# Mutating a nanobody against a ribosomal subunit interface protein

The target is a ribosomal subunit interface protein from Alcaligenaceae, or possibly one domain of it.

Target sequence: MQIQINTDSHIQSSTELRERATAIIQQELKHQQQHLTRVELHLSDVNSGKSGAADKRCLIEARPAGLNPLSAEHKAPDIQLAITEAARQLNRALNTAIAKANSK

The site is mostly helical. One helix presents Glu16, Leu17, Glu19, Arg20, Ala23 and Gln27, another presents Ile79, Gln80, Leu81 and Thr84, and a loop from His10 to Ser14 borders them. The binder is a 117-residue nanobody.

Starting nanobody: QVQLQESGGGLVQAGGSLRLSCAASGSTSSIIDYGWYRQAPGKQRELVAVISNAGTAYADSVKGRFTISRDNAKNTVYLQMDSLRPEDTAVYYCNALVSGRGYKSYWGQGTQVTVSS

Folding the sequences together gives this model.
Amino acid sequence: MQIQINTDSHIQSSTELRERATAIIQQELKHQQQHLTRVELHLSDVNSGKSGAADKRCLIEARPAGLNPLSAEHKAPDIQLAITEAARQLNRALNTAIAKANSK
Amino acid sequence: QVQLQESGGGLVQAGGSLRLSCAASGSTSSIIDYGWYRQAPGKQRELVAVISNAGTAYADSVKGRFTISRDNAKNTVYLQMDSLRPEDTAVYYCNALVSGRGYKSYWGQGTQVTVSS
């Protein structure tokens, strides 16, 4: 599974942040590898003048084989939380879509 | 500034266990996660485990054998390595990711782990 990570102009990513994000996505979506060749993350810092606000956002987009495109997003005060929960939401959406496709 | 000091490396026979420690000092309140990396001679550095407020994640090659944990009161992160294999031989590095205007990381000096067959 190929993982592309995009950041907005307010997040300066590092190699190490990208490696963390990749490890999280691979773990959370490990059972979806037969459906996914590519996943795209969009990381952003929603304008927060206040510490502790849910000001980090992760949007995950996927184009699973034989299914319509899916996306999920989550906002949190911590970028690792935003990534992890968005990945879990995408995994649940994939499970639902696969189940519907199989029951037709 | 964050300083990291690893300890606990050494020589161990295959099937054995080691526990690595990484003590953090300095501006530790800005640390958002810790990672353990390893680098074998002539190979690229690889992330083997990460721990954050979101939980943990592991590389497939160590899953089920390695466990990352932390003690926030001591600003210390651990890597418990069980069922060690010769392929686990590497210098192990602690890395702390720090949040600020961007995301920067800080490295320890590394500790050698050697697994003999």
């Amino acid at each position: 599974m190929q993982i592309q990570i995009n950041t907005d102009s307010h997040i300066q990513s590092s190699t190490e942040l990208r490696e963390r994000a990749t490890a999280i996505i691979q773990q959370e979506l490990k059972h979806q590898q037969q459906h996914l060749t590519r996943v795209e993350l969009h990381l952003s810092d929603v304008n927060s003048g206040k510490s502790g606000a849910a000001d980090k956002r992760c949007l995950i987009e996927a184009r699973p084989a034989g299914l319509n495109p899916l996306s999920a997003e989550h906002k949190a005060p911590d970028i690792q939380l935003a990534i992890t929960e968005a990945a879990r939401q995408l995994n649940r959406a994939l499970n639902t879509a696969i189940a519907k496709a199989n029951s037709k | 500034q964050v300083q990291l000091q690893e300890s606990g490396g050494g020589l161990v026979q295959a099937g054995g266990s080691l526990r690595l420690s990484c003590a953090a000092s300095g501006s530790t309140s800005s640390i958002i996660d810790y990672g353990w990396y390893r680098q074998a001679p002539g190979k690229q550095r690889e992330l083997v485990a990460v721990i954050s407020n979101a939980g943990t994640a592991y590389a497939d090659s160590v899953k089920g054998r390695f466990t990352i944990s932390r003690d926030n009161a001591k600003n210390t992160v651990y890597l418990q390595m069980d069922s060690l294999r010769p392929e686990d031989t590497a210098v192990y590095y602690c890395n702390a990711l720090v949040s600020g205007r961007g995301y920067k990381s800080y490295w320890g000096q590394g500790t050698q782990v050697t697994v003999s067959s």

Residues are numbered sequentially along each chain, without an antibody numbering scheme. All structures here are computed, and each outcome reflects a prediction model's rating of the interface, not a measurement. Every design mutates the best nanobody so far, called the parent, and is compared with it.

## Design 1: Asp33→Ser + Ala54→Gly

Asp33 in CDR1 forms a salt bridge with the target's Arg20 and a hydrogen bond with its Gln80. Ala54 in CDR2 rests against target Gln80, Leu81 and Thr84.

The pair gives a large predicted loss, and the model cannot place the nanobody reliably. Removing a charge and a methyl group together may leave too little support in this background, though their effects cannot be separated.

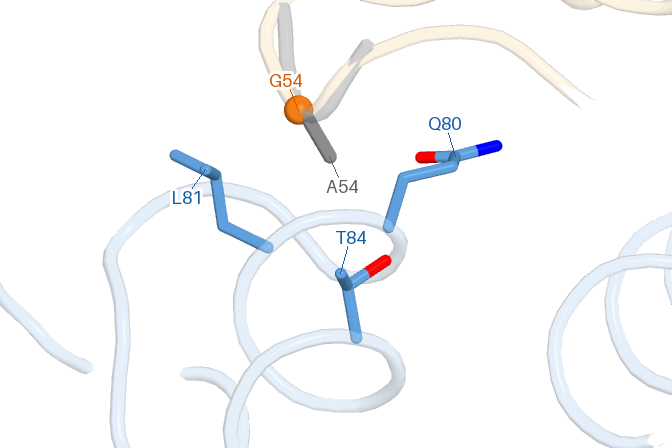
Ala54→Gly is overlaid on the parent's pose near Gln80, Leu81 and Thr84, with the old side chain gray, the new residue orange and target residues blue. Only one of the repeated predictions is pictured each time, with dashes for its possible hydrogen bonds; the description keeps to bonds found in a majority of the models.

## Design 2: Gly35→Asn

Gly35 in CDR1 only grazes the target's Arg20. Asparagine here is predicted to be strongly deleterious, with no dependable binding geometry. Glycine has no side chain, so its value may lie in leaving room for the arginine.

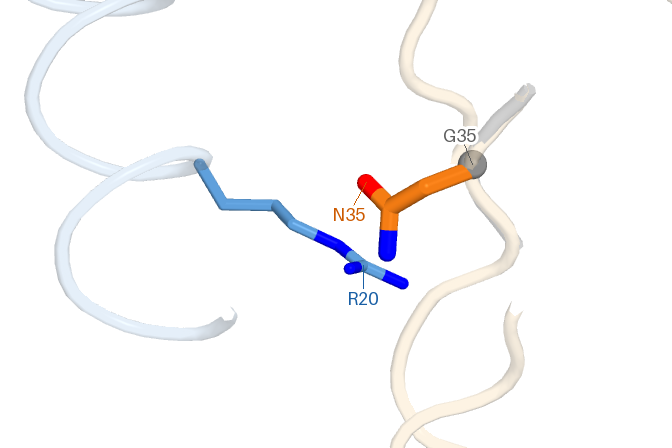
Gly35→Asn is overlaid on the parent's pose beside target Arg20.

## Design 3: Val50→Ile + Tyr103→Ala + Ser105→Arg

Val50 in CDR2 lies against target Arg20. In CDR3, Tyr103 touches the target's Ile11, Leu17 and Ile79, with backbone-mediated hydrogen bonds to Gln12 and Ser14, while Ser105 hydrogen-bonds to target Glu16.

The result is a large predicted loss and an uncertain placement. Taking an aromatic ring off three hydrophobic residues is a plausible cause, but either of the enlarged side chains could also crowd the interface.

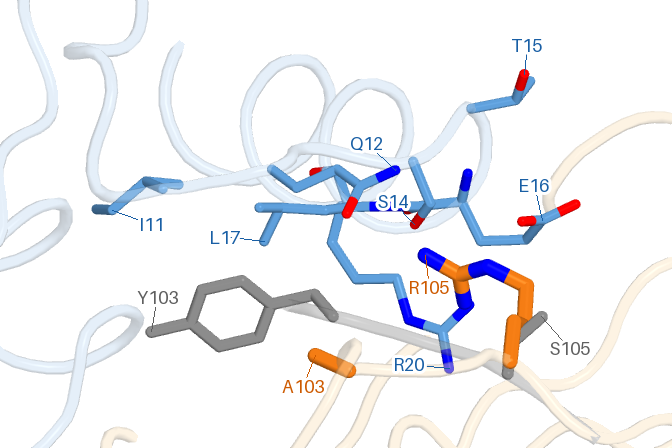
Tyr103→Ala and Ser105→Arg are overlaid on the parent's pose near target Ile11, Glu16 and Leu17.

## Design 4: Ala96→Asp + Leu97→Asp

Both positions belong to CDR3. Ala96 brushes target Arg20, and Leu97 sits against target Leu17.

Two aspartates are predicted to be highly deleterious, and no convincing complex emerges. Although Arg20 offers a positive charge, carboxylates are costly to bury, and target Glu16 nearby may repel them.

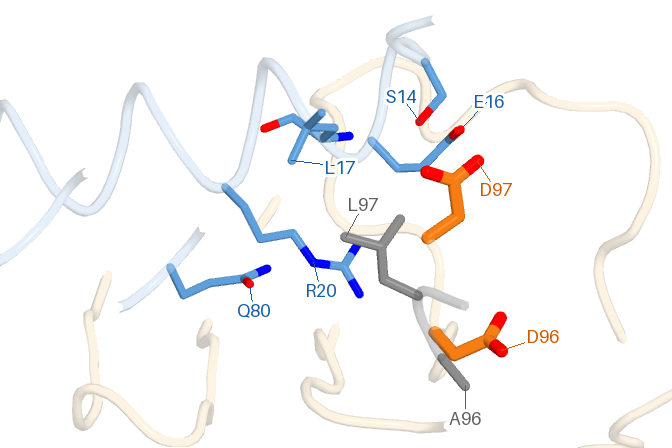
Ala96→Asp and Leu97→Asp are overlaid on the parent's pose near target Glu16, Leu17 and Arg20.

## Design 5: Asp33→Thr

This mutation replaces the CDR1 aspartate that engages target Arg20 and Gln80. It brings a predicted loss, milder than the preceding ones, and the pose is unreliable. Threonine gives up the salt bridge, and its branched shape may make substitute hydrogen bonds hard to arrange.

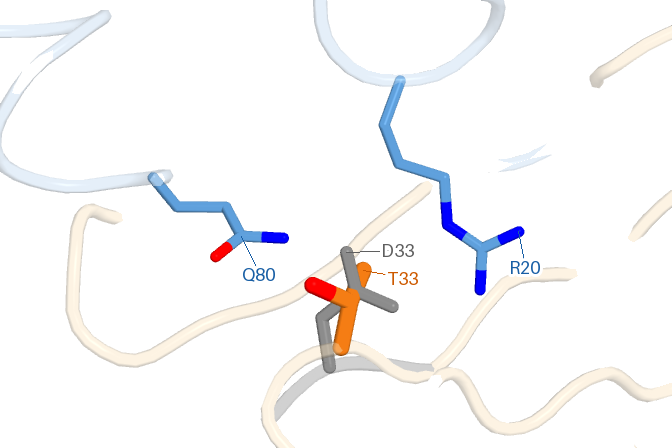
Asp33→Thr is overlaid on the parent's pose beside target Arg20 and Gln80.

## Design 6: Ser52→Asp

Ser52 in CDR2 nestles against the target's Gln80. A large predicted loss follows, with no trustworthy pose to inspect. This spot may suit a small neutral side chain better than a carboxylate, which would have to shed water next to an uncharged partner.

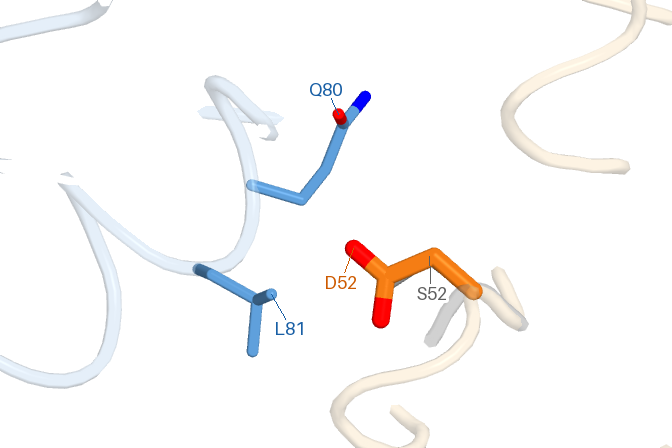
Ser52→Asp is overlaid on the parent's pose near target Gln80 and Leu81.

## Design 7: Ile32→Leu + Tyr58→Pro + Leu97→Phe

Ile32 in CDR1 lightly contacts target Ile79 and Gln80. Tyr58 in CDR2 makes a backbone hydrogen bond with target Gln27, and Leu97 meets target Leu17.

The combination is predicted to be strongly deleterious, leaving the nanobody's position unresolved. Proline lacks a backbone NH and could disturb the Gln27 contact, while phenylalanine may be too bulky. No single mutation can be blamed.

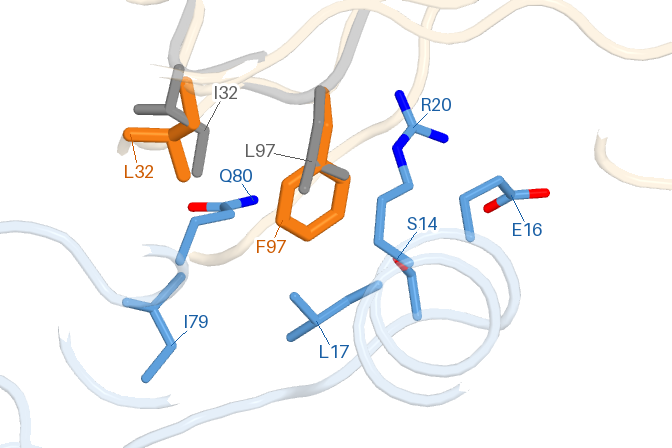
Leu97→Phe and Ile32→Leu are overlaid on the parent's pose near target Leu17, Arg20, Ile79 and Gln80.

## Design 8: Asn95→Leu + Leu97→Ser + Tyr103→Phe

Asn95 in CDR3 hydrogen-bonds to target Arg20. Leu97 and Tyr103 both touch target Leu17, and the tyrosine also reaches Ile11 and Ile79.

The predicted loss is large, and the model settles on no credible arrangement. The mutations remove a polar partner for the arginine, a hydrophobic side chain and a hydroxyl group, any of which could matter.

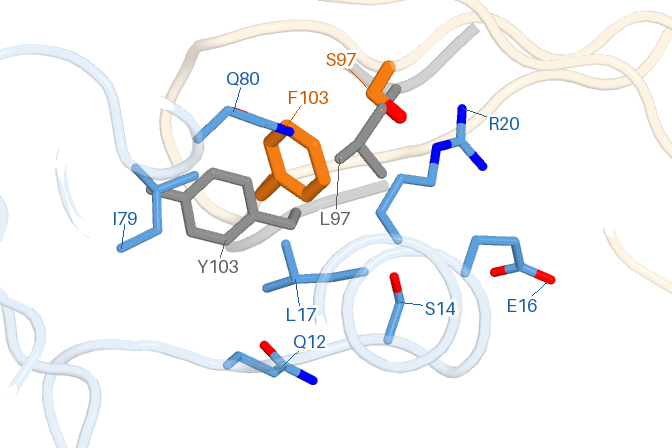
Tyr103→Phe and Leu97→Ser are overlaid on the parent's pose near target Ser14, Leu17, Arg20 and Ile79.

## Design 9: Leu97→Ser

Here the leucine facing target Leu17 is the only residue changed. Serine is predicted to be strongly deleterious, again without a reliable pose. This mutation could therefore account for design 8 by itself, probably because a small polar side chain cannot cover the target's leucine.

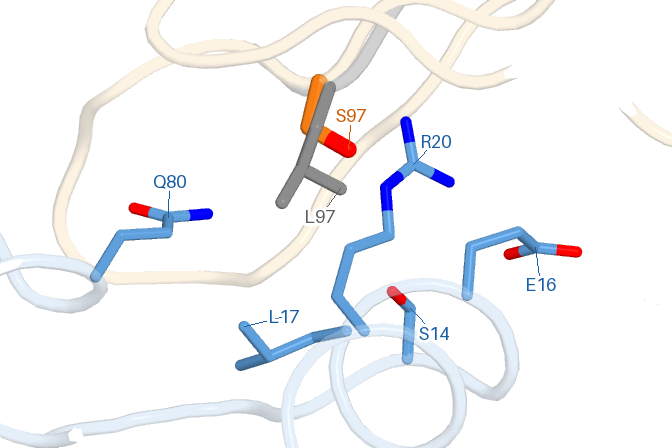
Leu97→Ser is overlaid on the parent's pose near target Glu16, Leu17 and Arg20.

## Design 10: Ala57→Thr + Leu97→Tyr

Ala57 in CDR2 lies against target Ala23, and Leu97 against target Leu17. Enlarging both produces a large predicted loss and a doubtful placement. An alanine pair leaves little spare room, and position 97 may need leucine's shape as well as its hydrophobicity, though neither idea is tested alone.

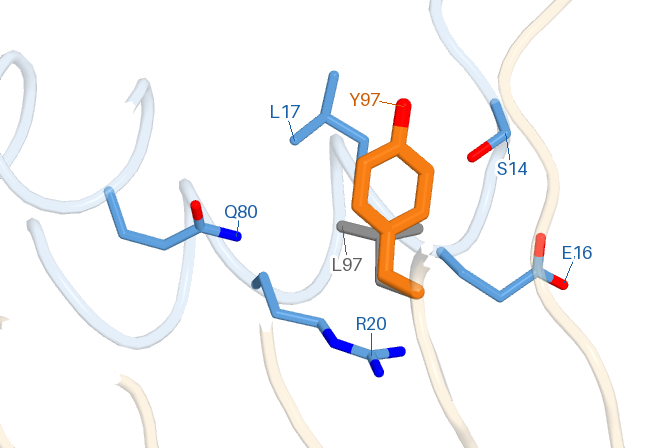
Leu97→Tyr is overlaid on the parent's pose near target Glu16, Leu17 and Arg20.

## Design 11: Ile32→Thr + Asp33→Ser + Ala54→Gly

Ile32 skims target Ile79 and Gln80, Asp33 pairs with target Arg20 and Gln80, and Ala54 touches the helix at target Gln80, Leu81 and Thr84.

A large predicted loss results, with no well-defined complex. Design 1 fares similarly with just the latter two mutations, so threonine provides no rescue and its own effect is unclear.

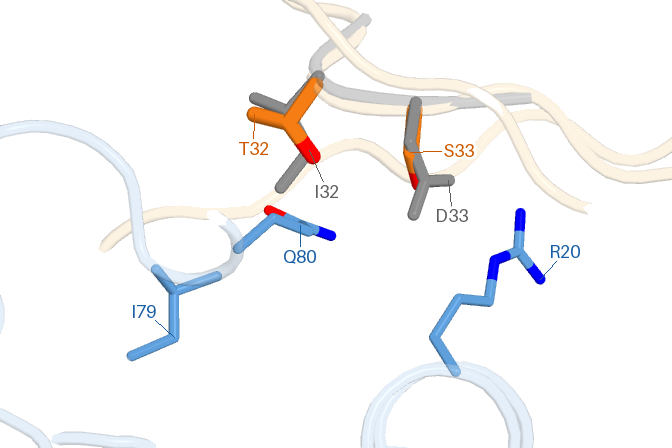
Asp33→Ser and Ile32→Thr are overlaid on the parent's pose near target Arg20, Ile79 and Gln80.

## Design 12: Asp33→Thr + Gly102→Ser

Asp33 supplies the salt bridge to target Arg20, while Gly102 in CDR3 has only marginal contact with target Gln12. The pair is predicted to be deleterious, and the pose is uncertain. The resemblance to design 5 suggests that threonine is enough to explain the loss.

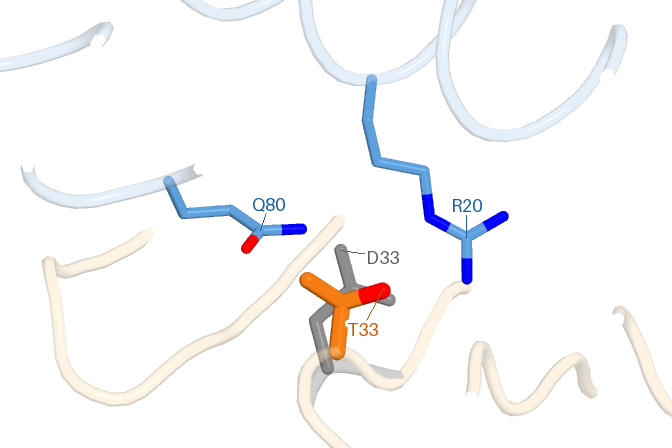
Asp33→Thr is overlaid on the parent's pose next to target Arg20 and Gln80.

## Design 13: Asp33→Ser + Ala54→Gly + Ser105→Gly

In the parent, Asp33 engages target Arg20 and Gln80, Ala54 touches target Gln80, Leu81 and Thr84, and Ser105 hydrogen-bonds to target Glu16.

This set yields a predicted gain and becomes the new parent. Ser33 hydrogen-bonds to both Arg20 and Gln80, the backbone of Gly54 bonds to target Arg88, and Gly105 hardly reaches Glu16. Elsewhere on the nanobody, Trp107 gains a hydrogen bond to Glu16, and Leu97 now touches Arg20.

Only Ser105→Gly separates this design from design 1, so it makes the difference in this background. It may let neighboring residues settle differently, but the contacts do not fully explain the reversal.

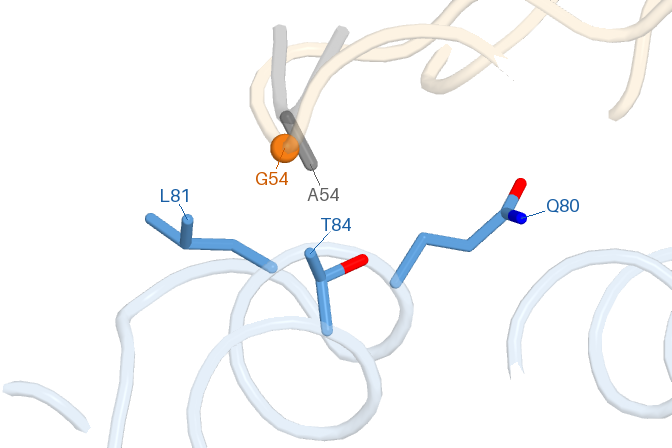
Ala54→Gly is shown with target Gln80, Leu81 and Thr84.

## Design 14: Gly35→Trp + Ser52→Tyr + Asn53→Arg

Gly35 sits at the fringe of target Arg20. In CDR2, Ser52 contacts target Gln80, and Asn53 glances off target Asp78 and Leu81.

These mutations are predicted to be highly deleterious and are discarded. The nanobody adopts another pose, with Trp35 against target His35, Gly66 and Leu67, Tyr52 against target Ala65 and Gly66, and Arg53 lacking a consistent partner. The original interface probably cannot hold so much added bulk.

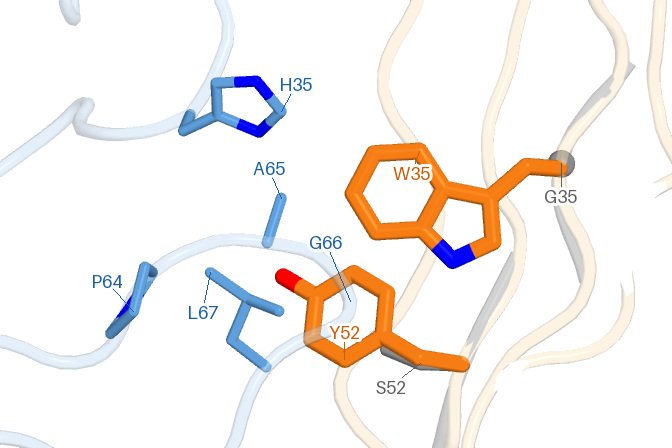
Gly35→Trp and Ser52→Tyr are shown near target His35, Ala65, Gly66 and Leu67, with the parent overlaid on the new pose.

## Design 15: Gly35→Lys

The glycine bordering target Arg20 now changes alone. Lysine causes a large predicted loss. The pose shifts, and Lys35 lies near the like-charged Arg20. Repulsion may contribute, but neutral asparagine also fares badly here, so lack of space is the simpler inference.

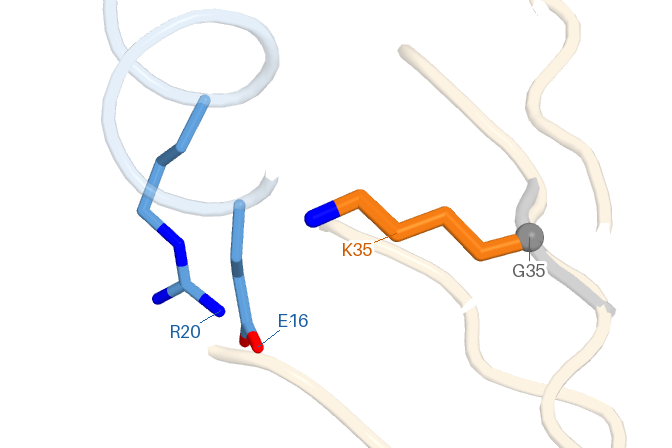
Gly35→Lys is shown near target Glu16 and Arg20, with the parent overlaid on the new pose.

## Design 16: Gly54→Ala

The parent's Gly54 makes a backbone hydrogen bond with target Arg88. Returning to alanine is predicted to be beneficial, and this design becomes the parent, retaining Ser33 and Gly105.

Ala54 trades the Arg88 bond for contact with target Gln80 and Leu81. Its methyl group probably fills a small gap against the helix and may steady CDR2. Design 13 thus seems to have gained despite its glycine at this position.

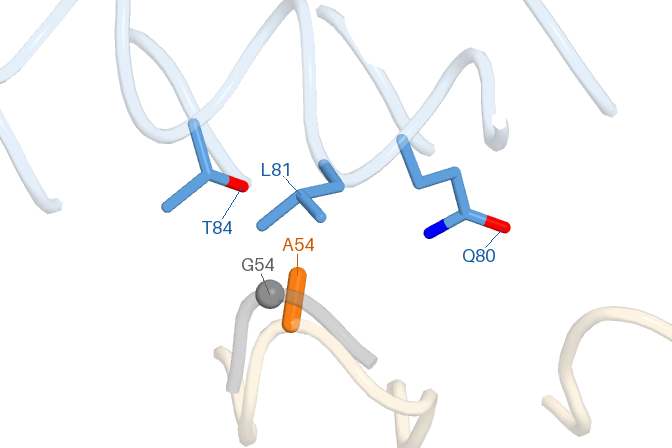
Gly54→Ala is shown with target Gln80, Leu81 and Thr84.

## Design 17: Ala96→Lys

Ala96 makes only faint contact with target Arg20. The predicted loss with lysine is large, so alanine stays. The nanobody takes a different pose, in which Lys96 has no persistent target contact. Together with design 4, this suggests that a larger, charged side chain may disturb the base of CDR3, although the contacts reveal no mechanism.

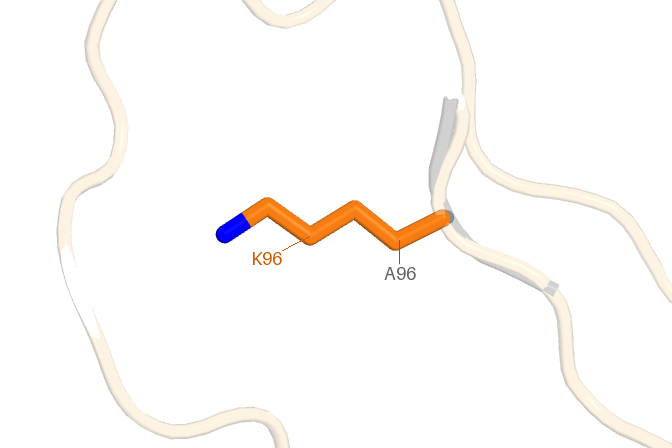
Ala96→Lys is shown with the parent overlaid on the new pose, with no target residue close enough to draw.

## Design 18: Lys104→Glu + Gly105→Ser

Lys104 in CDR3 has no regular contact with the target, and Gly105 only skims target Glu16. The pair delivers a predicted gain, and both mutations are kept.

Ser105 again lies against Glu16 and hydrogen-bonds to it, while the nanobody's Trp107 loses its hydrogen bond to that residue. Glu104 finds no lasting partner. The restored serine contact may help, as might an indirect effect of the charge reversal, but neither can be credited alone.

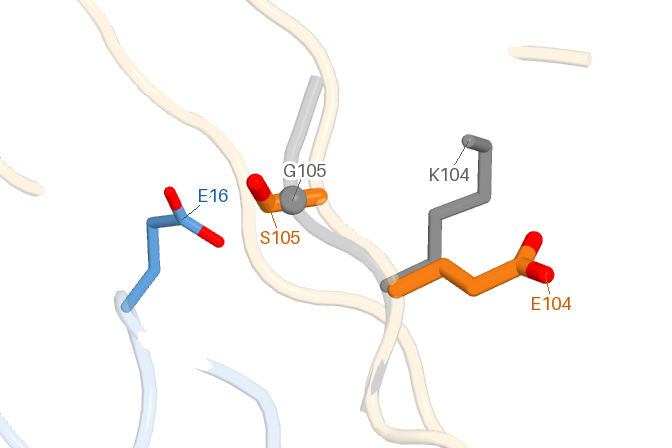
Gly105→Ser and Lys104→Glu are shown with target Glu16.

## What the target wants from a binder

Design 18 is the best overall, with a confidently modelled interface and a large predicted gain over the start. After the reversions, it differs only by Asp33→Ser + Lys104→Glu.

Final nanobody: QVQLQESGGGLVQAGGSLRLSCAASGSTSSIISYGWYRQAPGKQRELVAVISNAGTAYADSVKGRFTISRDNAKNTVYLQMDSLRPEDTAVYYCNALVSGRGYESYWGQGTQVTVSS

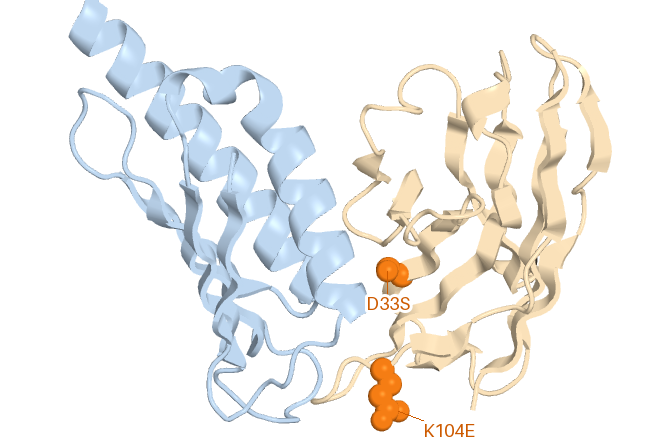
The final complex shows the target in pale blue and the nanobody in pale orange, with side chains that differ from the start as orange spheres.

The predictions favor a close-fitting enclosure for target Arg20. The nanobody's Ser33, Tyr37 and Asn95 offer it hydrogen bonds, while Leu47, Val50 and Leu97 supply nonpolar surface. A salt bridge from position 33 is optional: serine serves in some backgrounds, whereas both threonine designs lose ground.

The target's hydrophobic patch of Ile11, Leu17 and Ile79 is covered by the nanobody's Tyr103, with Leu97 joining at Leu17. Leucine is favored at position 97, while the case for tyrosine rests on its contacts and on combined mutations. Small side chains suit the flanks, with Ala54 against target Leu81 and Ala57 against target Ala23 and Ile24.

Polar contacts complete the modelled interface. The nanobody's Arg45 forms salt bridges with target Glu16 and Glu19, and Ser105 bonds to Glu16, although glycine can also work there. Backbone hydrogen bonds link nanobody Thr56 and Tyr58 to target Gln27, and nanobody Arg101 to target Gln12.

The predictions argue against replacing Gly35 with a larger residue, adding charge at positions 52 or 96, or putting a small polar side chain at 97. Above all, they favor leaving room for Arg20 and keeping Leu17 covered.